The target, a BrnT family toxin from Alphaproteobacteria, has just one tryptophan. It sits in a loop near the N-terminus, beside a helical surface that mixes hydrophobic and acidic residues. This run tried mutations in a 118-residue nanobody aimed at that site. Every structure and binding effect here was predicted by computer, and none was measured.

Target sequence: MDFEWDETKRLKNIKKHALDFIDAVVLFSNPHLTGLAKTIDAEERQLATGMIEDVCVNAVFTMRGSTIRIISMRRARDAEKQRYQKIFSS

Starting nanobody: QVQLQESGGGLVQAGGSLRLSCAASGYTSGILLMGWYRQAPGKEREFVAAIKSSGSTYYADSVKGRFTISRDNAKNTVYLQMNSLKPEDTAVYYCAAFVRGSNVRRYWGQGTQVTVSS

Predicted structure:
């Protein structure tokens, strides 16, 4: 499984959210939820909710062949975190 | 072509320690992240620990406080110090490296067996 992104957007995301797109590697290696987000210009965007260490994170991505293209990452809101915990906790 | 060479696996009694090493070679672009995954028989390969080129580290909950990942950037080698080993830690441990390129690609080592006896 490979990853890609726009480098300018990666730097912007670090500045805005303190989250680095390379850390999506960790998110997708741990238990995570996926679902549909908006379709923009005929490109289906998906949302992943998962963990990077102790932080619950939402990542917006799209599939390009077998490659995951990361579009943005932010910390999950309380409701999103609770939904994740309900599915993956005992 | 990227090659990852693991070493340091073996048999150890519960409560013991092992240190794994993984040396990377054959890359033409920078390595963004290196880490360790493990696979017990009949289970999926699971994340253990990772370290970014910046020095930031990540751990699976099951190993926090017991395992420490470190990196020698001059040698592009990562180490996994495994302390307080439990029988549940028994697995083949795989080194992984994420290498910059037109896409970020993940490369796997051949794996090294760690066996923790009770």
């Amino acid at each position: 499984m490979d990853f890609e992104w726009d480098e300018t957007k990666r730097l912007k995301n670090i500045k805005k959210h303190a989250l680095d797109f390379i850390d999506a590697v960790v998110l997708f290696s741990n238990p995570h939820l996926t679902g549909l987000a908006k379709t923009i210009d005929a490109e289906e965007r998906q949302l992943a909710t998962g963990m990077i260490e102790d932080v619950c994170v939402n990542a917006v991505f799209t599939m390009r062949g077998s490659t995951i293209r990361i579009i943005s990452m932010r910390r999950a809101r309380d409701a999103e975190k609770q939904r994740y915990q309900k599915i993956f906790s005992s | 072509q990227v090659q990852l060479q693991e070493s340091g696996g073996g048999l150890v009694q519960a409560g013991g320690s092992l240190r794994l090493s993984c040396a990377a070679s054959g890359y033409t672009s920078g390595i963004l992240l290196m880490g360790w995954y493990r696979q017990a028989p009949g289970k999926e390969r699971e994340f253990v620990a990772a370290i970014k080129s910046s020095g930031s580290t990540y751990y699976a909950d099951s190993v926090k406080g017991r395992f420490t990942i470190s990196r020698d950037n001059a040698k592009n080698t990562v180490y996994l110090q495994m302390n307080s080993l439990k029988p549940e830690d028994t697995a083949v441990y795989y080194c992984a490296a994420f290498v910059r390129g037109s896409n970020v690609r993940r490369y796997w080592g051949q794996g090294t067996q760690v066996t923790v006896s009770s």

Residues are numbered sequentially along each chain, not by an antibody scheme. In the starting model, the binder's Val104 rested on the target's Trp5, Leu33 on Ile22, and Phe98 on Phe3 and Val25. The binder's Lys52 formed salt bridges with Asp20 and Asp23.

## Round 1: Arg105Lys

The binder's Arg105, in CDR3, had no steady contact with the target. Given Arg105Lys, the variant was expected to bind about as well as the starting design. Lysine found no lasting partner either and preserved the positive charge, so there was probably little to gain or lose. Arginine stayed.

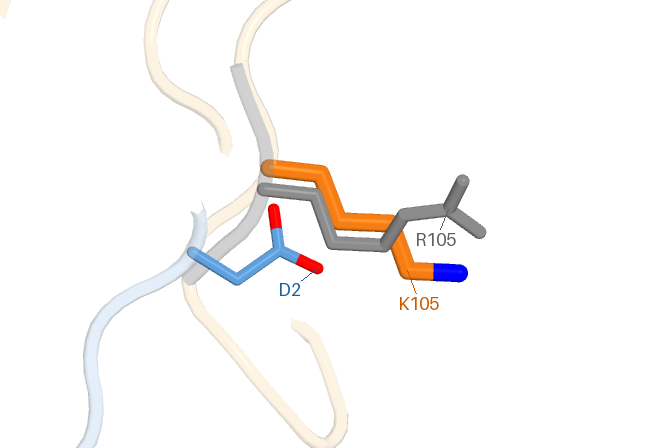
Arg105Lys near the target's Asp2, with the old side chain in gray, the new one in orange and target residues in blue. Here and below, any dashes link polar atoms that lie close in one sampled model; the text counts only contacts that most of the models share.

## Round 2: Val104Met

Next door in CDR3, Val104 packed against the target's Trp5. The Val104Met variant was predicted to be about as effective a binder as the starting design. Methionine covered the same tryptophan, and the binder's Leu33 picked up the target's Val25. Either hydrophobic side chain seemed adequate, and valine remained.

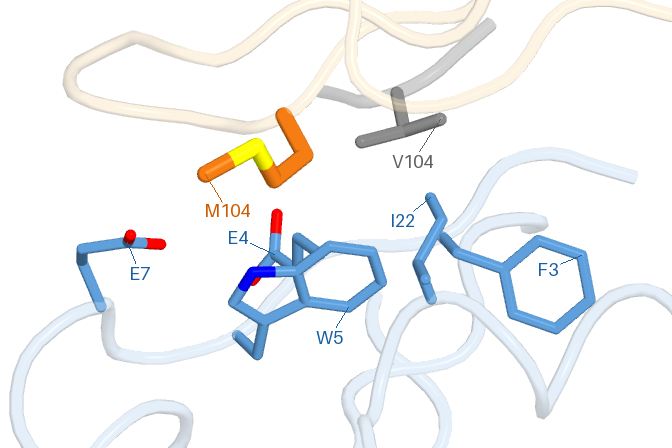
Val104Met with the target's Phe3, Trp5 and Ile22.

## Round 3: Leu32Ile and Arg105Gln

Leu32 in CDR1 only grazed the target's Trp5 and Ile22, while Arg105 had no steady partner. With Leu32Ile and Arg105Gln together, the complex was predicted to be less stable. The variant could not be placed reliably on the target, leaving no contacts to interpret and no way to divide the blame. Both mutations were dropped.

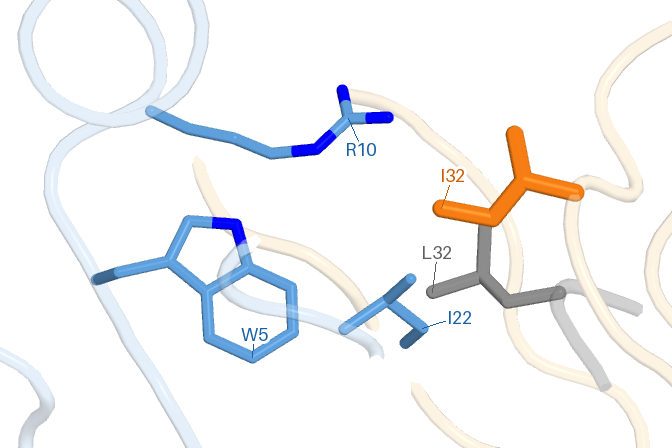
Leu32Ile with the target's Trp5, Arg10 and Ile22.

## Round 4: Tyr59His

Tyr59 in CDR2 made no consistent contact with the target. Given Tyr59His, the variant was expected to surpass the starting design. His59 formed a backbone hydrogen bond to the target's Glu53, and the binder's Arg106 gained one to Asp2. The smaller ring may have let CDR2 settle closer, although that link is uncertain. This became the best design so far.

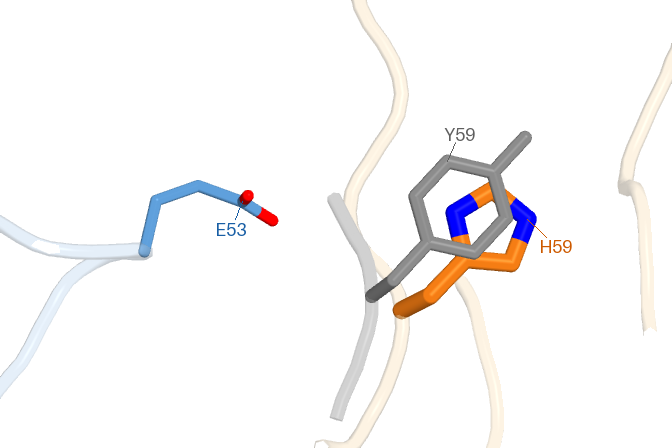
Tyr59His beside the target's Glu53.

## Round 5: Leu33Phe

Leu33 in CDR1 lay against Ile22 on the target's helix. Leu33Phe was predicted to make a weaker binder than the best design so far. Phenylalanine reached both Ile22 and Val25, so lost contact did not explain the result. A rigid ring may simply fit this spot less comfortably than leucine, which stayed.

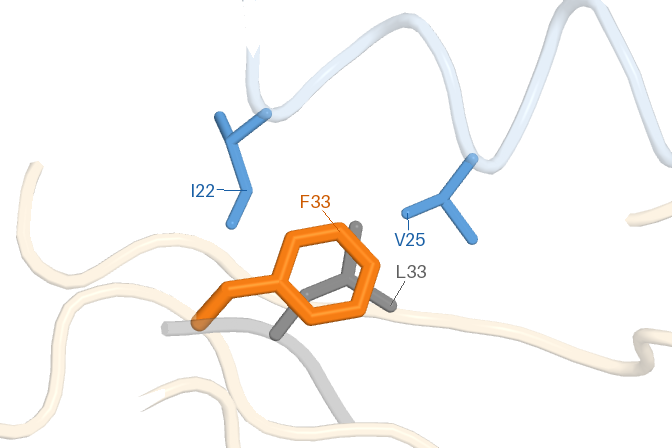
Leu33Phe with the target's Ile22 and Val25.

## Round 6: Tyr58Leu and Val104Trp

Tyr58 in CDR2 hydrogen-bonded to the target's Asp23 and packed against Val26, Ile52 and Glu53. Val104 touched Phe3 and Trp5, and its backbone hydrogen-bonded to that of Phe3. With Tyr58Leu and Val104Trp, the modelled complex was far less stable. No trustworthy binding arrangement emerged. Removing a ring from one patch while crowding another could account for that, but this round could not separate the two. Neither was kept.

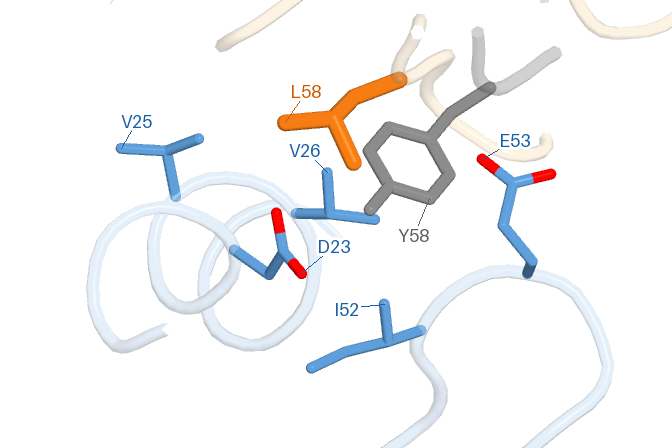
Tyr58Leu with the target's Asp23, Val26, Ile52 and Glu53.

## Round 7: Val104Ala

Val104Ala trimmed the binder's side chain over the target's Phe3 and Trp5 to a methyl group. The variant was expected to fall short of the best design so far. Alanine retained both contacts and the backbone bond, but the framework's Tyr37 lost its hydrogen bond to the target's Ser29. Since methionine had been tolerated, alanine probably buried too little of the aromatic surface. Valine stayed.

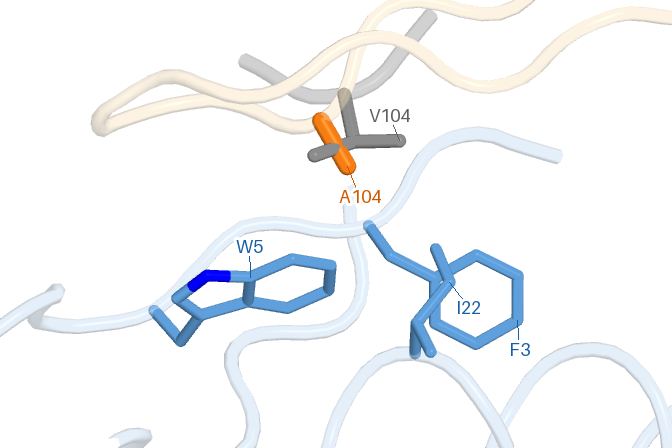
Val104Ala with the target's Phe3, Trp5 and Ile22.

## Round 8: Phe98Met

Phe98 in CDR3 spanned the target's Phe3 and Val25. As a variant of the best design so far, Phe98Met was a weaker binder by prediction. Methionine touched Trp5 instead. A few contacts appeared elsewhere, but the binder's hydrogen bonds from Tyr37 to Ser29 and from His59 to Glu53 disappeared. A flexible chain likely supported the interface less well than a flat ring, and the mutation was discarded.

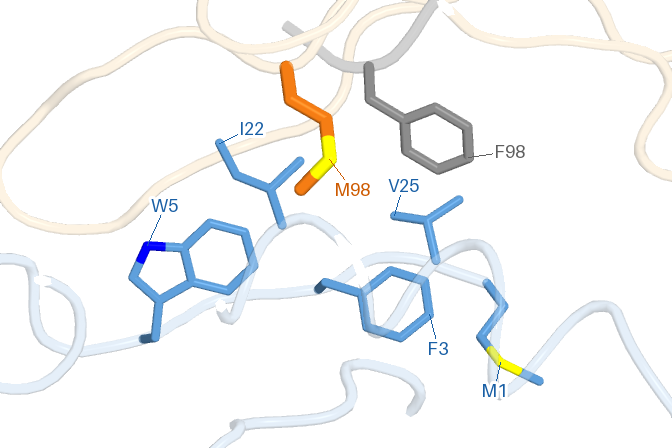
Phe98Met with the target's Phe3, Trp5 and Val25.

## Round 9: Leu33Thr

Leu33Thr put a short, polar side chain where the binder's leucine met the target's Ile22. The complex was predicted to be much less stable. The nanobody no longer had a convincing position on the target. Together with the phenylalanine result, this suggested that Ile22 prefers a hydrophobic partner of about leucine's size. Leucine was retained.

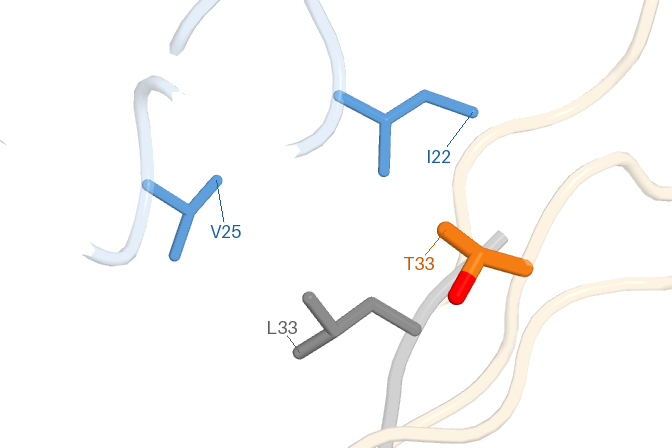
Leu33Thr with the target's Ile22 and Val25.

## Round 10: Phe98Leu

Phe98Leu offered a branched aliphatic side chain in place of the ring touching the target's Phe3 and Val25. The variant was expected to bind less well than the best design so far. Leucine held Val25 but missed Phe3, and the binder's Arg106 came away from Met1. As with methionine, the likely shortcoming was the missing ring, so Phe98 stayed.

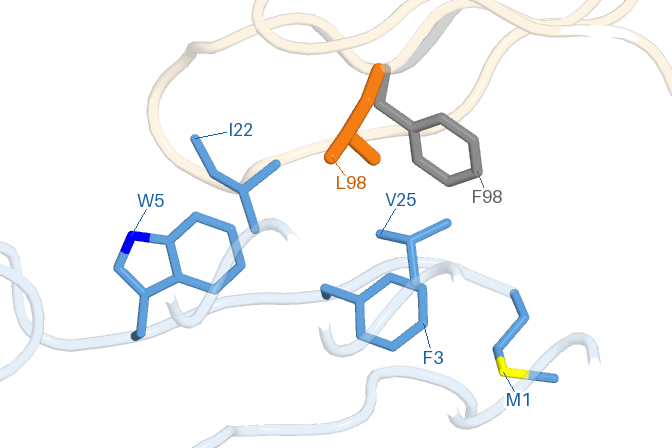
Phe98Leu with the target's Phe3 and Val25.

## Round 11: Tyr58Leu

Tyr58Leu was tried alone, replacing the binder residue that touched Asp23, Val26, Ile52 and Glu53. It gave a weaker predicted binder. Leucine reached only Val26, and the hydrogen bonds made by the binder's Tyr37, His59 and Val104 were lost too. Leucine was probably too short to span the patch, and it was dropped. The decline was smaller than in round 6, suggesting that Val104Trp had added harm of its own.

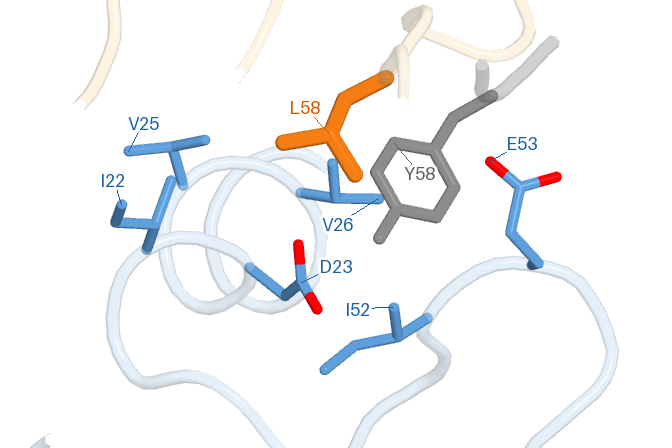
Tyr58Leu with the target's Asp23, Val26, Ile52 and Glu53.

## Round 12: Leu32Ile

In the best design so far, Leu32 packed against the target's Trp5 and Ile22. With Leu32Ile alone, the computed complex was less stable. Isoleucine kept Ile22 but lost Trp5, perhaps because it branches nearer the backbone and puts its bulk in a different place. Leucine stayed.

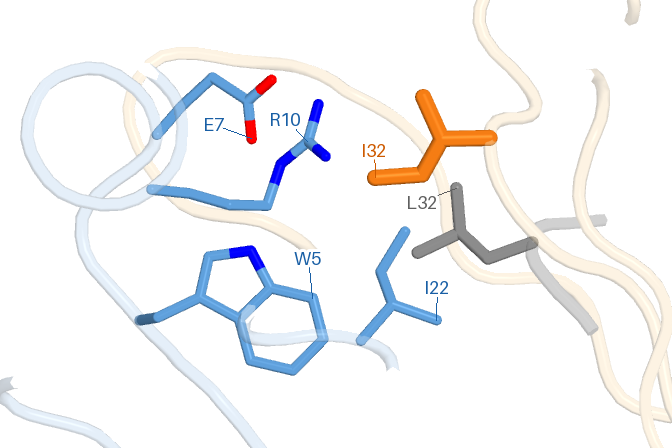
Leu32Ile with the target's Trp5 and Ile22.

## Round 13: Arg106Ala

Arg106 in CDR3 leaned on the target's Met1 and made a backbone hydrogen bond to Asp2. Given Arg106Ala, the variant was expected to surpass the best design so far by a wide margin. Alanine kept the bond and gave up Met1. No new contact explained the gain, but shedding a long side chain may have relieved crowding at the target's N-terminus. Ala106 was carried forward alongside His59.

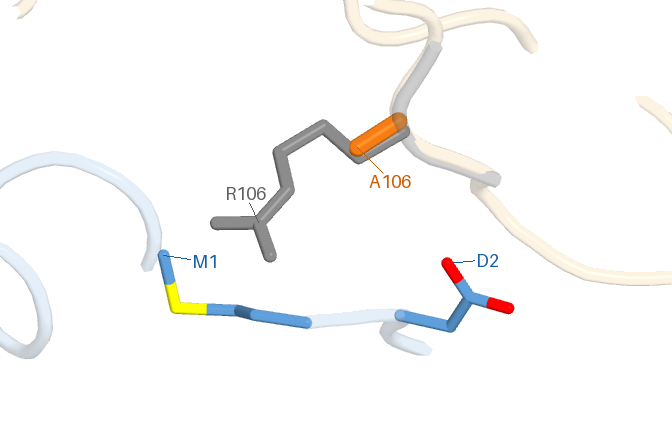
Arg106Ala with the target's Met1 and Asp2.

## Round 14: Ser102Asp

Ser102 in CDR3 had no steady partner on the target. Ser102Asp was predicted to be about as good a binder as the best design so far. Aspartate also stayed clear of the target, which probably made its added charge unimportant. Serine remained.

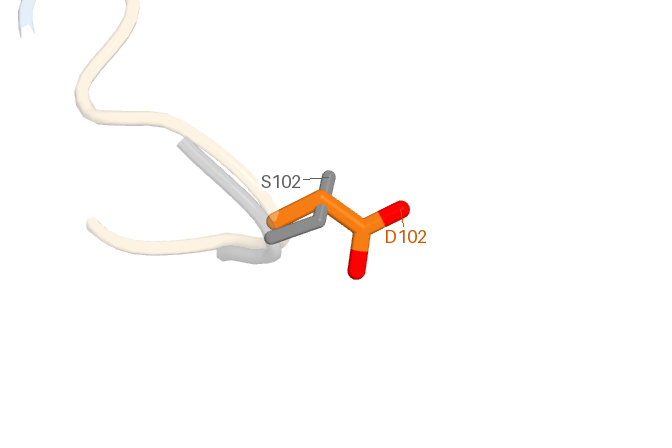
Ser102Asp, with no target residue close enough to be drawn.

## Round 15: Tyr58Phe and Asn103Met

The binder's Tyr58 still hydrogen-bonded to Asp23 and covered Val26, Ile52 and Glu53, while Asn103 in CDR3 only brushed Phe3, Glu4 and Thr67. With Tyr58Phe and Asn103Met, the complex was predicted to be more stable. Phenylalanine gave up the hydrogen bond but kept the packing. Methionine settled against the target's Asp2, and the binder's Lys52 gained contact with Ile22. Neither mutation could be credited alone, though the ring at 58 seemed to matter more than its hydroxyl. Both were carried forward.

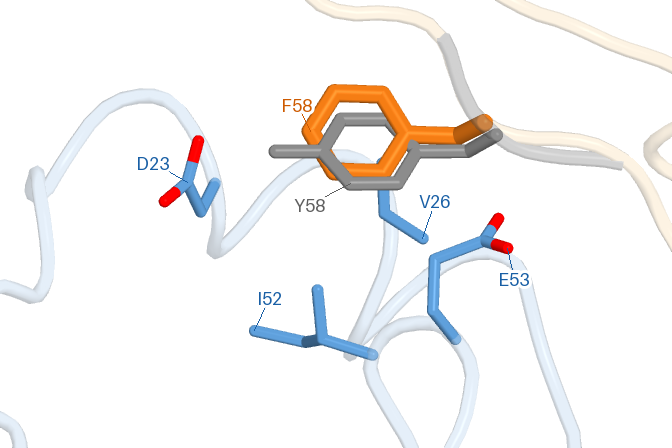
Tyr58Phe with the target's Asp23, Val26, Ile52 and Glu53.

## Round 16: Ala106Leu

The binder's Ala106 contributed a backbone hydrogen bond to the target's Asp2. Given Ala106Leu, the variant was expected to fall far short of the best design so far. The nanobody shifted, and Leu106 paired its backbone with Phe3 instead. The binder's Phe98 gained Phe3 and Trp5, but Leu32 moved from Trp5 to Arg10 and Tyr37 left Ser29. Like arginine, leucine was probably too bulky here. Alanine stayed.

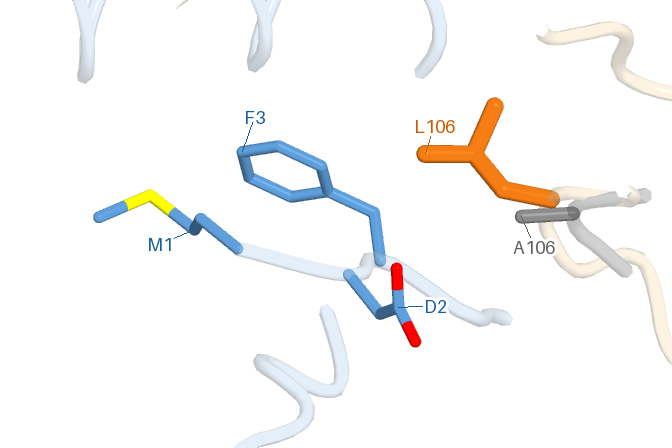
Ala106Leu with the target's Met1, Asp2 and Phe3, the old binder overlaid on the new pose.

## What this target wants

The best design overall came from round 15 and carried Tyr58Phe, Tyr59His, Asn103Met and Arg106Ala. It was predicted to bind far better than the starting nanobody, with a confidently modelled interface.

Final nanobody: QVQLQESGGGLVQAGGSLRLSCAASGYTSGILLMGWYRQAPGKEREFVAAIKSSGSTFHADSVKGRFTISRDNAKNTVYLQMNSLKPEDTAVYYCAAFVRGSMVRAYWGQGTQVTVSS

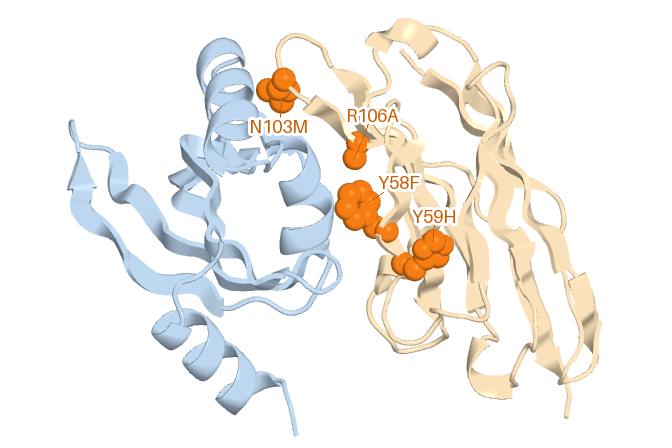
The final complex, with the target in pale blue, the binder in pale orange and the changed side chains as orange spheres.

The predictions favor a closely fitted hydrophobic core. That means leucines at binder positions 32 and 33 against the target's Ile22, phenylalanine at 98 against Val25, and an aromatic ring at 58 across Val26, Ile52 and Glu53. Position 104 suits a medium hydrophobic side chain, valine or methionine, over Trp5.

They also favor backbone hydrogen bonds, with His59 meeting the target's Glu53, and Val104 and a small residue at 106 meeting Phe3 and Asp2. In the final model, salt bridges lined the rim: the binder's Lys52 with Asp20 and Asp23, Lys64 with Glu53 and Asp54, Arg100 with Glu7, and Arg105 with Asp2. These were not tested individually in that design, nor were the framework's Tyr37 and Phe47 against Ser29.

The changes to avoid, by these predictions, are bulk at 106, non-aromatic replacements at 58 or 98, isoleucine at 32, threonine or phenylalanine at 33, and alanine or probably tryptophan at 104.